Antibody mutations against a Burkholderiales universal stress protein

A phenylalanine on a target helix, surrounded by side chains from both antibody chains, is the landmark of this site on a Burkholderiales universal stress protein. All structures here are computed, and outcomes rest on predictions of the interface rather than measured affinities.

Target: MKILMGVDGSEYTKRMLDFVAAHEDWLGSGNSWTVLHCVPAIPHRAAAFLGTDQVRAFYEADAEAVFKPIREFFKTHPAKPTFVYRIGPAGTHIAKIAERSKHDLIILGTHGHGAVGGLVMGSVTTRVVSLVRTPVLLVR

Starting antibody Fv: VH: QVQLQQPGAELVKPGASVKLSCKASGYTFKFTLIHWVKQRPGRGLEWIGRIIWRYGLTAYNEKFKSKATLTVDKPSSTAYMALSSLTSADSAVYYCARFDFWDLTVLDYWGQGTTLTVSS VL: QAVVTQESALTTSPGETVTLTCRSSTGAVTDGHFANWVQEKPDHLFTGLIGGTSTLEPGVPARFSGSLIGDKAALTITGGQTEDEAIYFCALLLSGKYVFGGGTKLTVL

Folding the sequences together gives this model.
């Protein structure tokens, strides 16, 4: 399967990784993985203040802060994921990548940073489910 | 009360190095950065560079790229400027100033400055 | 190489409006130069007043305002006070680095 995992570095990202580790029988070898993180866009004036090189460095650092523990997880997992970051709204980017690259499964947490558990899904998760026909696995 | 705290004075010998501290009381944001500024009598103010608190990303005045190194120690809430190969031209007052680059505001007063004297 | 130029001294009276200017040798000052205004009082007491051309810092009296006037950045003090007697520096972001002006000594008589 082609699997797209949307991550934000929250405790829900950790729960997603724990789920993958517990299900290596079908989420292990034989799958291709893309790990996607979406960074918030820097406001236009702030970007102009920093300059192009520093803006790029900031985005790369923000993405790497999320990817680093996930890279460590995948060192002991039988798959070699592709790590991708995008700038801007996560729901839109997840949907576009899933459809353009014809992913078979999207894995998301039910919530992100600062959220508490409950019956209400996070805004990114809700947005993705509304935009795609691709099966979505929500990890609680 | 939010303040930047700097030592009042440092005395060092030519050829040595020094590490000047700037302790931020209170909080730091993801978008906080610290400017460093040099003041010499009759020479006005010179911008040395700045560091983005969260990721340690730096930008330097070209005049100071080989002289100054900016770092942050998050556990102690302290920014540092290391100055190397000191000469009498490095004798000055050095200030730090906290800045939020997301909304382009100055968050605090400047630090009160550290007077660096380079003397044999 | 770039030079930022300010008036060396200005005199005003309590209650009057005074405007300090900040000129760049490289051309017109725009919002892309992120003009900053800083006040120096005795014993090296520096206070940020204005960031990003016109943003008033929290706690700064409302009589201070920043703008662009013609080809210059400007700091205007509307209804000046005796406590506003200080040295005022501007800084402009020019080619990726801040450049300070020489400072304007404001005297309030």
């Amino acid at each position: 399967m082609k699997i797209l995992m949307g991550v934000d570095g929250s405790e829900y990202t950790k729960r997603m990784l724990d789920f993958v580790a517990a299900h290596e029988d079908w989420l292990g070898s034989g799958n291709s993985w893309t790990v996607l993180h979406c960074v918030p866009a820097i406001p236009h004036r702030a970007a102009a203040f920093l300059g192009t090189d520093q803006v790029r460095a900031f985005y790369e650092a923000d993405a790497e802060a999320v990817f680093k523990p996930i890279r460590e997880f995948f060192k002991t997992h039988p798959a070699k994921p592709t790590f991708v970051y995008r700038i801007g709204p996560a729901g839109t980017h997840i949907a576009k990548i899933a459809e353009r690259s014809k992913h078979d499964l999207i894995i998301l947490g039910t919530h992100g940073h600062g959220a508490v558990g409950g019956l209400v899904m996070g805004s990114v998760t809700t947005r993705v489910v509304s935009l795609v026909r691709t099966p979505v696995l929500l990890v609680r | 009360q939010v303040q930047l705290q700097q030592p009042g004075a440092e005395l060092v010998k030519p050829g040595a190095s020094v590490k000047l501290s700037c302790k931020a009381s209170g909080y730091t944001f993801k978008f906080t950065l610290i400017h460093w500024v040099k003041q010499r009598p009759g020479r006005g103010l010179e911008w040395i560079g700045r560091i983005i608190w969260r990721y340690g990303l730096t930008a330097y005045n070209e005049k100071f790229k080989s002289k100054a190194t900016l770092t942050v120690d998050k556990p102690s809430s302290t920014a540092y400027m290391a100055l190397s190969s000191l000469t009498s031209a490095d004798s000055a007052v050095y200030y730090c100033a906290r800045f939020d680059f997301w909304d382009l505001t100055v968050l605090d007063y400047w630090g009160q400055g550290t007077t660096l004297t380079v003397s044999s | 190489q770039a030079v930022v130029t300010q008036e060396s001294a200005l005199t005003t009276s309590p209650g009057e409006t005074v405007t300090l200017t900040c000129r760049s040798s490289t051309g017109a000052v725009t919002d892309g130069h992120f003009a900053n205004w800083v006040q120096e009082k005795p014993d090296h007491l520096f206070t940020g007043l204005i960031g990003g051309t016109s943003t008033l810092e929290p706690g700064v009296p409302a009589r201070f305002s920043g703008s662009l006037i013609g080809d210059k950045a400007a700091l205007t003090i509307t209804g000046g006070q005796t406590e506003d007697e200080a040295i005022y520096f501007c800084a402009l972001l020019l080619s990726g680095k801040y450049v300070f002006g020489g400072g304007t000594k404001l005297t309030v008589l």

Heavy- and light-chain residues carry H: and L:, target residues have no prefix, and numbering is sequential along each chain. That phenylalanine is Phe49, and a neighbouring helical stretch presents Gln54, Phe58 and Asp62. Each candidate is compared with the baseline, the best design so far.

The first candidate combines H:F99Q and L:G96H. H:Phe99 rests against Phe49, while L:Gly96 has no lasting contact. The modelled interaction gets stronger, and both mutations enter the baseline. H:Gln99 still meets Phe49, and L:His96 hydrogen-bonds to the Ala48 and Phe49 backbone while lying against Leu50 and Gly51. This added reach plausibly helps, though neither mutation is tested alone.

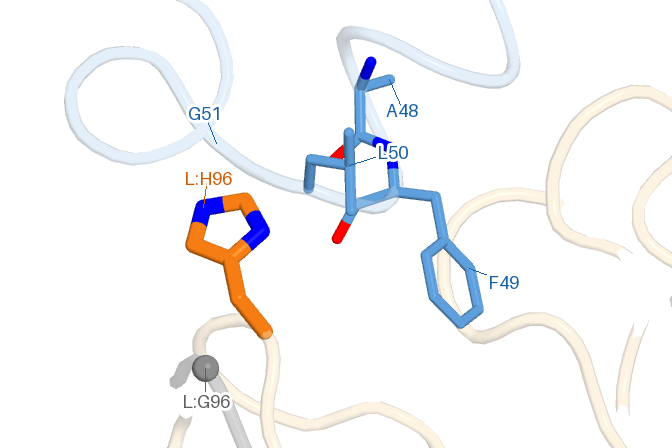
L:G96H beside Ala48, Phe49, Leu50 and Gly51, with the old side chain gray, the new one orange and target residues blue. These views use one predicted model apiece and draw its polar contacts as dashes; the text follows the consensus of the predictions, so the two can differ.

Next come H:L33P, H:L104N and L:D31S. H:Leu33 touches Phe49, H:Leu104 covers Arg45, Ala46 and Phe49, and L:Asp31 grazes Arg45. The result is a weaker modelled interaction. None of the replacements holds a contact, and H:Ile52 leaves Phe58. Lost hydrophobic packing is a likely cause.

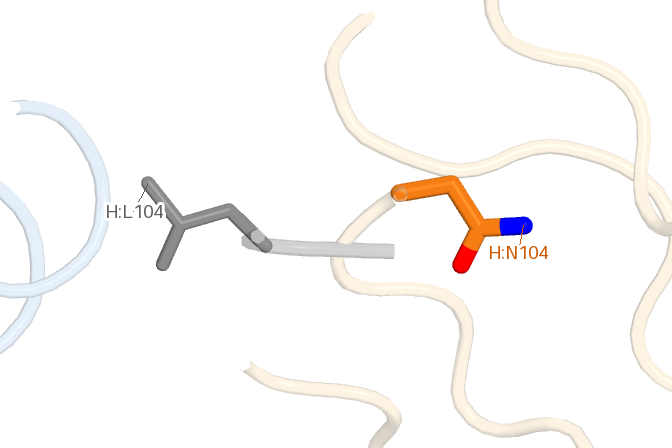
H:L104N, with the old binder laid onto the new pose and no target residue near enough to draw.

H:L33S, H:W102F and L:F34W change the residues meeting Phe49, the Ile42–Pro43 loop, and Arg45 with Phe49, respectively. The modelled interaction weakens sharply. L:Trp34 keeps its partners, H:Phe102 retains only Pro43, and H:Ser33 loses contact. H:Ile52 again leaves Phe58, along with Leu50, suggesting that H:Leu33 helps seat CDR-H2.

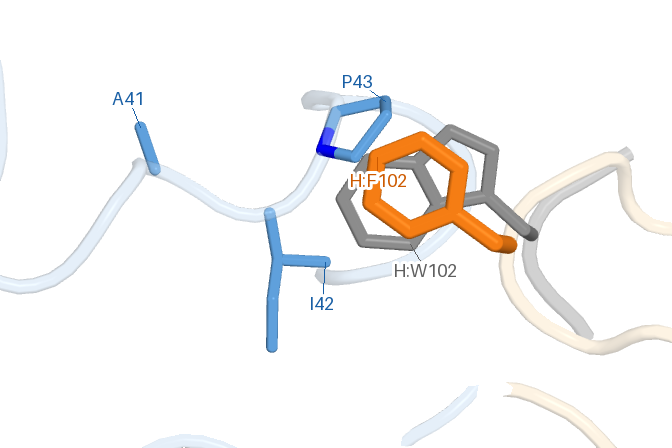
H:W102F beside Ala41, Ile42 and Pro43.

L:F34I and L:L93F alter two neighbours of Phe49, the first also touching Arg45. The modelled interaction is essentially unchanged. Both replacements meet Phe49, so the hydrophobic exchange seems adequate. The Arg45 contact and L:His96's backbone hydrogen bonds disappear, so those bonds may not be essential.

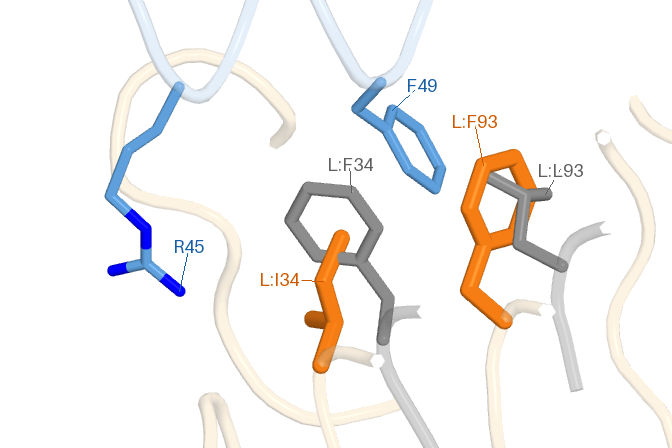
L:F34I and L:L93F beside Arg45 and Phe49.

Another candidate carries H:R50S, H:Y55M and L:Y98M. H:Arg50 hydrogen-bonds to Gln54, H:Tyr55 lies along Phe58, Ala61 and Asp62 with a hydrogen bond to Asp62, and L:Tyr98 meets Phe49. The modelled interaction is far weaker. No reliable pose emerges, so new contacts cannot be read. Removing two rings and two hydrogen-bond donors to the target may be too much at once.

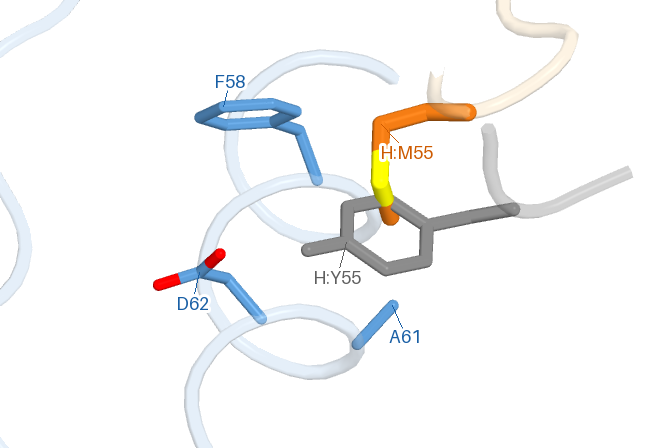
H:Y55M with Phe58, Ala61 and Asp62.

H:I52P, H:Y55R and L:F34P replace the isoleucine against Leu50 and Phe58, that same tyrosine, and the phenylalanine against Arg45 and Phe49. A large drop in the modelled interaction follows, again without a trustworthy pose. The prolines may distort their loops, and arginine, though opposite in charge to Asp62, offers no aromatic ring for Phe58.

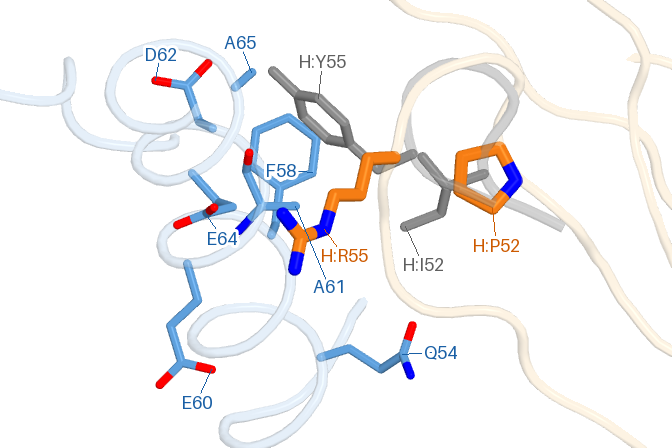
H:Y55R and H:I52P laid onto the earlier design's pose, near Gln54, Phe58, Ala61 and Asp62.

With H:L57I and L:L93Q, the leucines concerned touch Ala57 and Phe58, and Phe49, respectively. The modelled interaction holds steady. H:Ile57 keeps both partners, and L:Gln93 still meets Phe49 while adding a hydrogen bond to its backbone. This may offset the loss of H:Arg50's bond to Gln54 and H:Ile52's contact with Leu50.

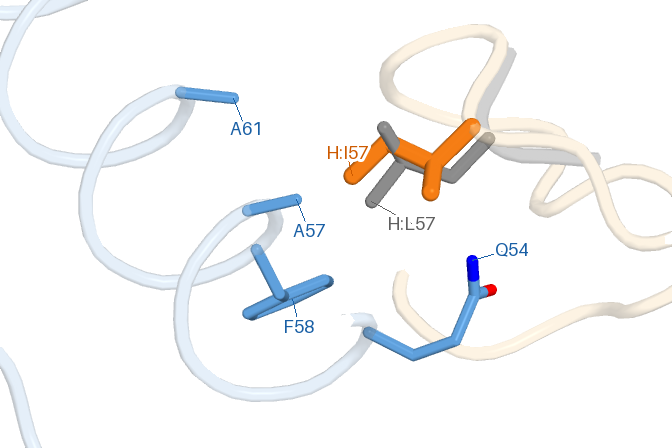
H:L57I beside Gln54, Ala57, Phe58 and Ala61.

H:R54K, H:F101A and H:L104Y arrive together. H:Arg54 brushes Asp62, H:Phe101 covers Ala46, Leu50 and Phe58, and H:Leu104 meets Arg45, Ala46 and Phe49. Little changes in the modelled interaction. H:Lys54 still brushes Asp62, H:Ala101 just reaches Ala46, and H:Tyr104 keeps only Ala46. The contacts do not explain why losing so much packing is tolerated.

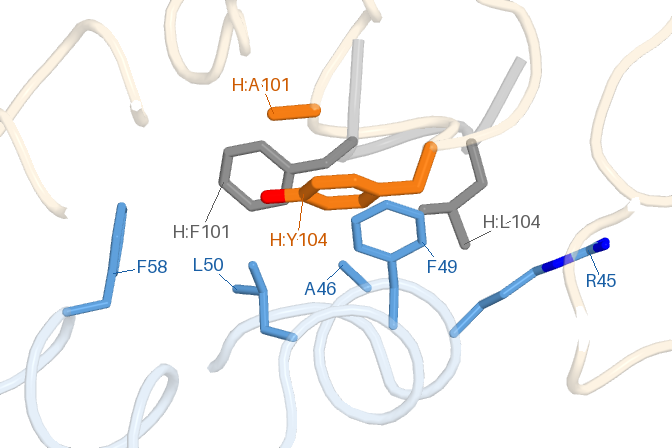
H:L104Y and H:F101A near Arg45, Ala46, Phe49, Leu50 and Phe58.

H:F31Y, H:Y55H and H:F101L change three rings around Phe58, with H:Tyr55 also bonding to Asp62 and H:Phe101 reaching Ala46 and Leu50. The modelled interaction strengthens, making this the baseline. Every replacement keeps its predecessor's contacts, including the hydrogen bond to Asp62, now from H:His55. A subtler improvement in fit is possible, but the contacts single out no mutation.

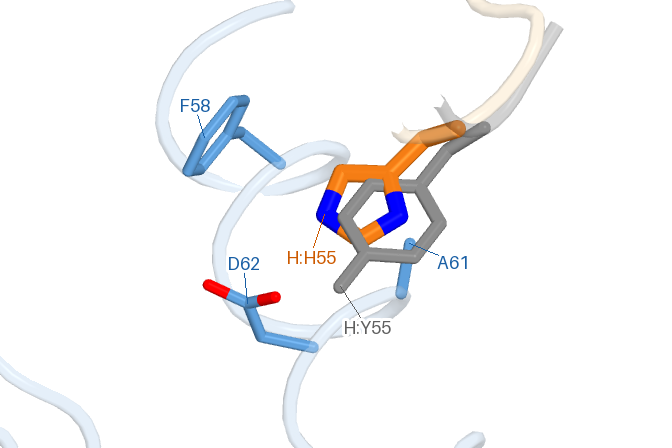
H:Y55H beside Phe58, Ala61 and Asp62.

H:K30R is then paired with H:L57I. The lysine has no stable partner in this baseline, and the leucine rests on Ala57 and Phe58. The modelled interaction stays level. H:Arg30 also finds no partner and H:Ile57 preserves both contacts, as might be expected of such conservative exchanges.

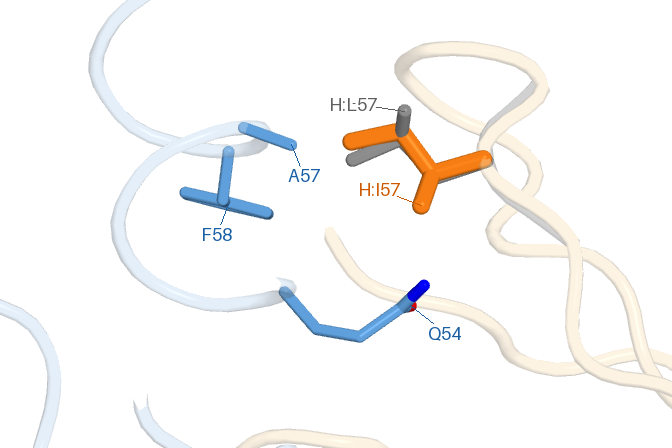
H:L57I beside Gln54, Ala57 and Phe58.

H:W102L, L:S54T and L:T55N affect the tryptophan on Ile42 and Pro43 and two CDR-L2 residues without regular contacts. There is no clear shift in the modelled interaction. H:Leu102 keeps Pro43, L:Thr54 stays clear, and L:Asn55 skims Arg45, which H:Leu104 releases. This edge of the site appears forgiving.

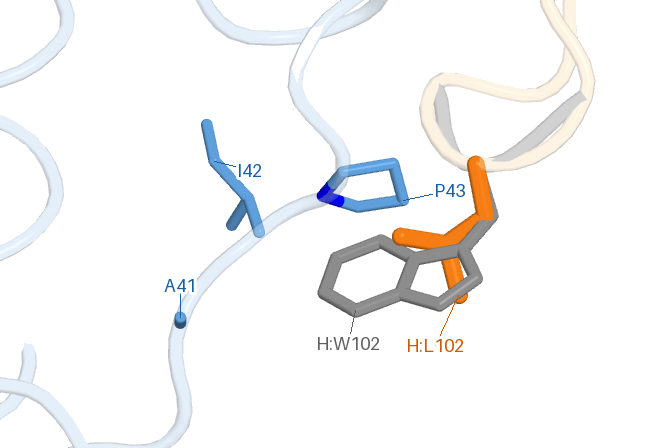
H:W102L beside Ala41, Ile42 and Pro43.

H:I52E and H:L101W replace two residues touching Leu50 and Phe58, the latter also touching Ala46. The modelled interaction remains comparable. H:Glu52 keeps Phe58, H:Trp101 adds Ile42, and H:His55 gains a bond to the Asp62 backbone. These gains may balance H:Glu52's missing Leu50 contact and the loss of H:Arg50's bond to Gln54.

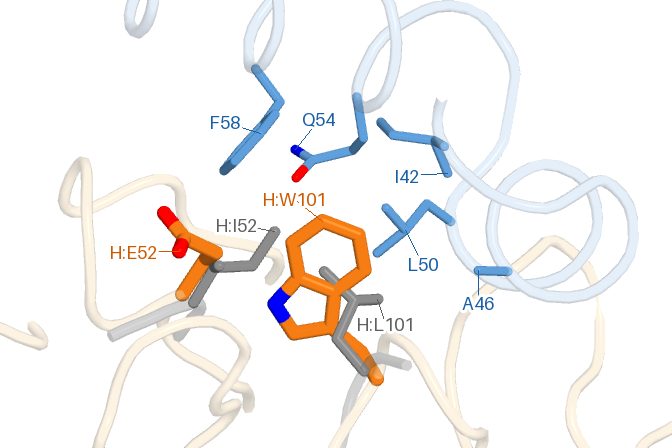
H:L101W and H:I52E among Ile42, Ala46, Leu50, Gln54 and Phe58.

H:L101D, H:W102R and H:L104F rework CDR-H3, whose old side chains span Ile42, Pro43, Arg45, Ala46, Phe49, Leu50 and Phe58. The modelled interaction hardly moves. Neither charged replacement holds a contact, H:Phe104 keeps only Ala46, and H:Thr105 picks up Arg45. The other loops may suffice to hold the pose.

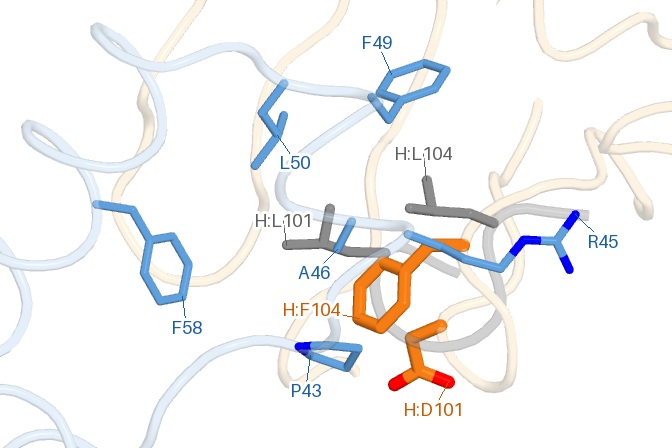
H:L104F and H:L101D near Pro43, Arg45, Ala46, Phe49, Leu50 and Phe58.

H:D103N and H:L104A change an aspartate grazing Arg45 and the leucine over Arg45, Ala46 and Phe49. The modelled interaction is about the same, although neither replacement maintains contact. H:Leu104 thus looks dispensable, which makes H:L33P a likelier cause of the earlier setback than H:L104N.

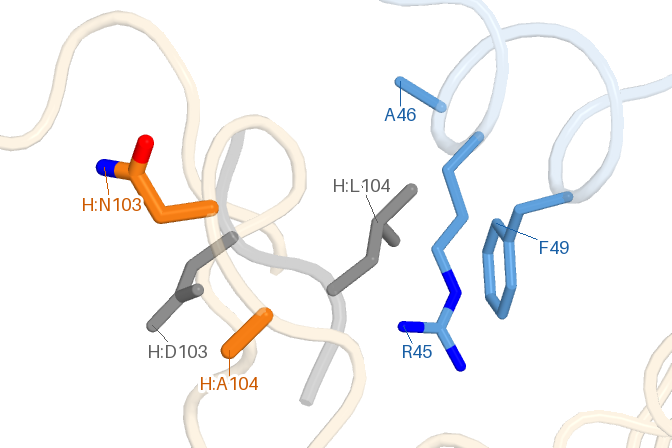
H:L104A and H:D103N near Arg45, Ala46 and Phe49.

H:L57V and H:W102T shrink the leucine on Ala57 and Phe58 and the tryptophan on Ile42 and Pro43. The modelled interaction gets weaker. H:Val57 reaches only Ala57 and H:Thr102 loses the loop, though H:Leu101 gains Phe49. Since H:Arg102 lost that loop without evident cost, valine's failure to reach Phe58 is the more plausible explanation.

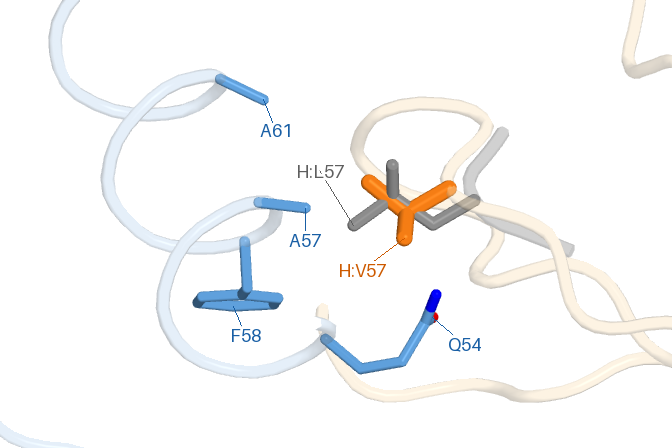
H:L57V beside Gln54, Ala57, Phe58 and Ala61.

H:I52Q and H:H55Y change the isoleucine on Leu50 and Phe58 and the histidine along Phe58, Ala61 and Asp62. This candidate's modelled interaction is weaker. H:Tyr55 preserves the histidine's contacts, but H:Gln52 scarcely reaches Phe58, which the tolerated glutamate still packed against. H:Arg50 also trades its Gln54 bond for contact with Phe49. Looser packing on Phe58, the return to tyrosine, or both could be responsible.

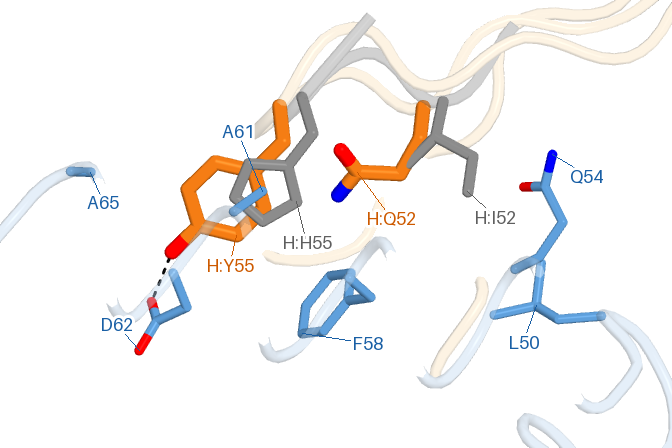
H:H55Y and H:I52Q near Leu50, Gln54, Phe58, Ala61 and Asp62.

H:L101M, H:D103F and L:L93S replace the leucine on Ala46, Leu50 and Phe58, the aspartate grazing Arg45, and a leucine on Phe49. The modelled interaction neither gains nor loses appreciably. H:Met101 keeps Leu50 and Phe58, H:Phe103 has no partner, and L:Ser93 still meets Phe49. H:Leu33 and H:Gln99 leave Phe49, perhaps offset by H:Trp102 reaching Pro40 and Ala41 and H:His55 bonding to the Asp62 backbone.

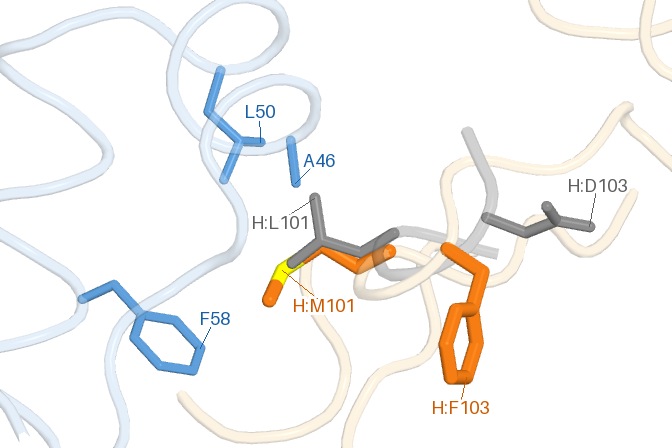
H:L101M and H:D103F near Ala46, Leu50 and Phe58.

The best design carries H:F31Y, H:Y55H, H:F99Q, H:F101L and L:G96H. Its modelled interaction is stronger than the start's, and its interface is predicted with confidence.

Final antibody Fv: VH: QVQLQQPGAELVKPGASVKLSCKASGYTFKYTLIHWVKQRPGRGLEWIGRIIWRHGLTAYNEKFKSKATLTVDKPSSTAYMALSSLTSADSAVYYCARQDLWDLTVLDYWGQGTTLTVSS VL: QAVVTQESALTTSPGETVTLTCRSSTGAVTDGHFANWVQEKPDHLFTGLIGGTSTLEPGVPARFSGSLIGDKAALTITGGQTEDEAIYFCALLLSHKYVFGGGTKLTVL

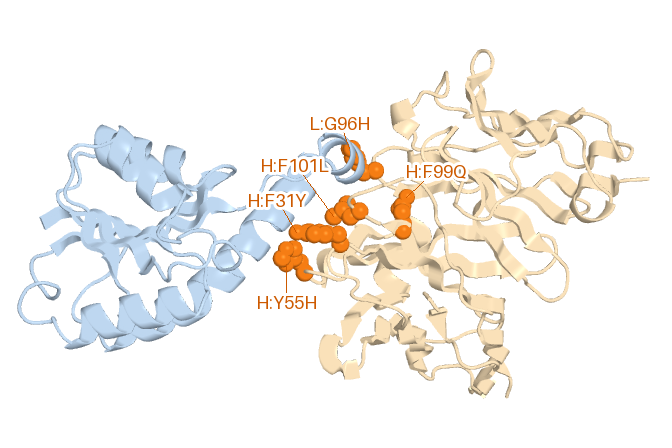
The final complex, with the target pale blue, the binder pale orange and side chains that differ from the start as orange spheres.

The predictions favor a binder that encloses both Phe49 and Phe58. Around Phe49, they support keeping H:Leu33, L:Tyr98 and a hydrophobic residue at L:34, with H:Gln99 and L:His96, which reaches the target backbone. Around Phe58, they favor an aromatic at H:31, isoleucine at H:52, leucine or isoleucine at H:57, and a ring at H:55 that can hydrogen-bond to Asp62, histidine in the best design. Positions H:101 to H:104 and L:93 accept varied chemistry.

The changes to avoid are those that pull H:52 or H:57 off Phe58, which happens in every weaker candidate with a readable pose. Replacing H:Leu33, removing the ring at H:55 and putting proline in contact loops also look unfavorable, though each is seen only alongside other mutations.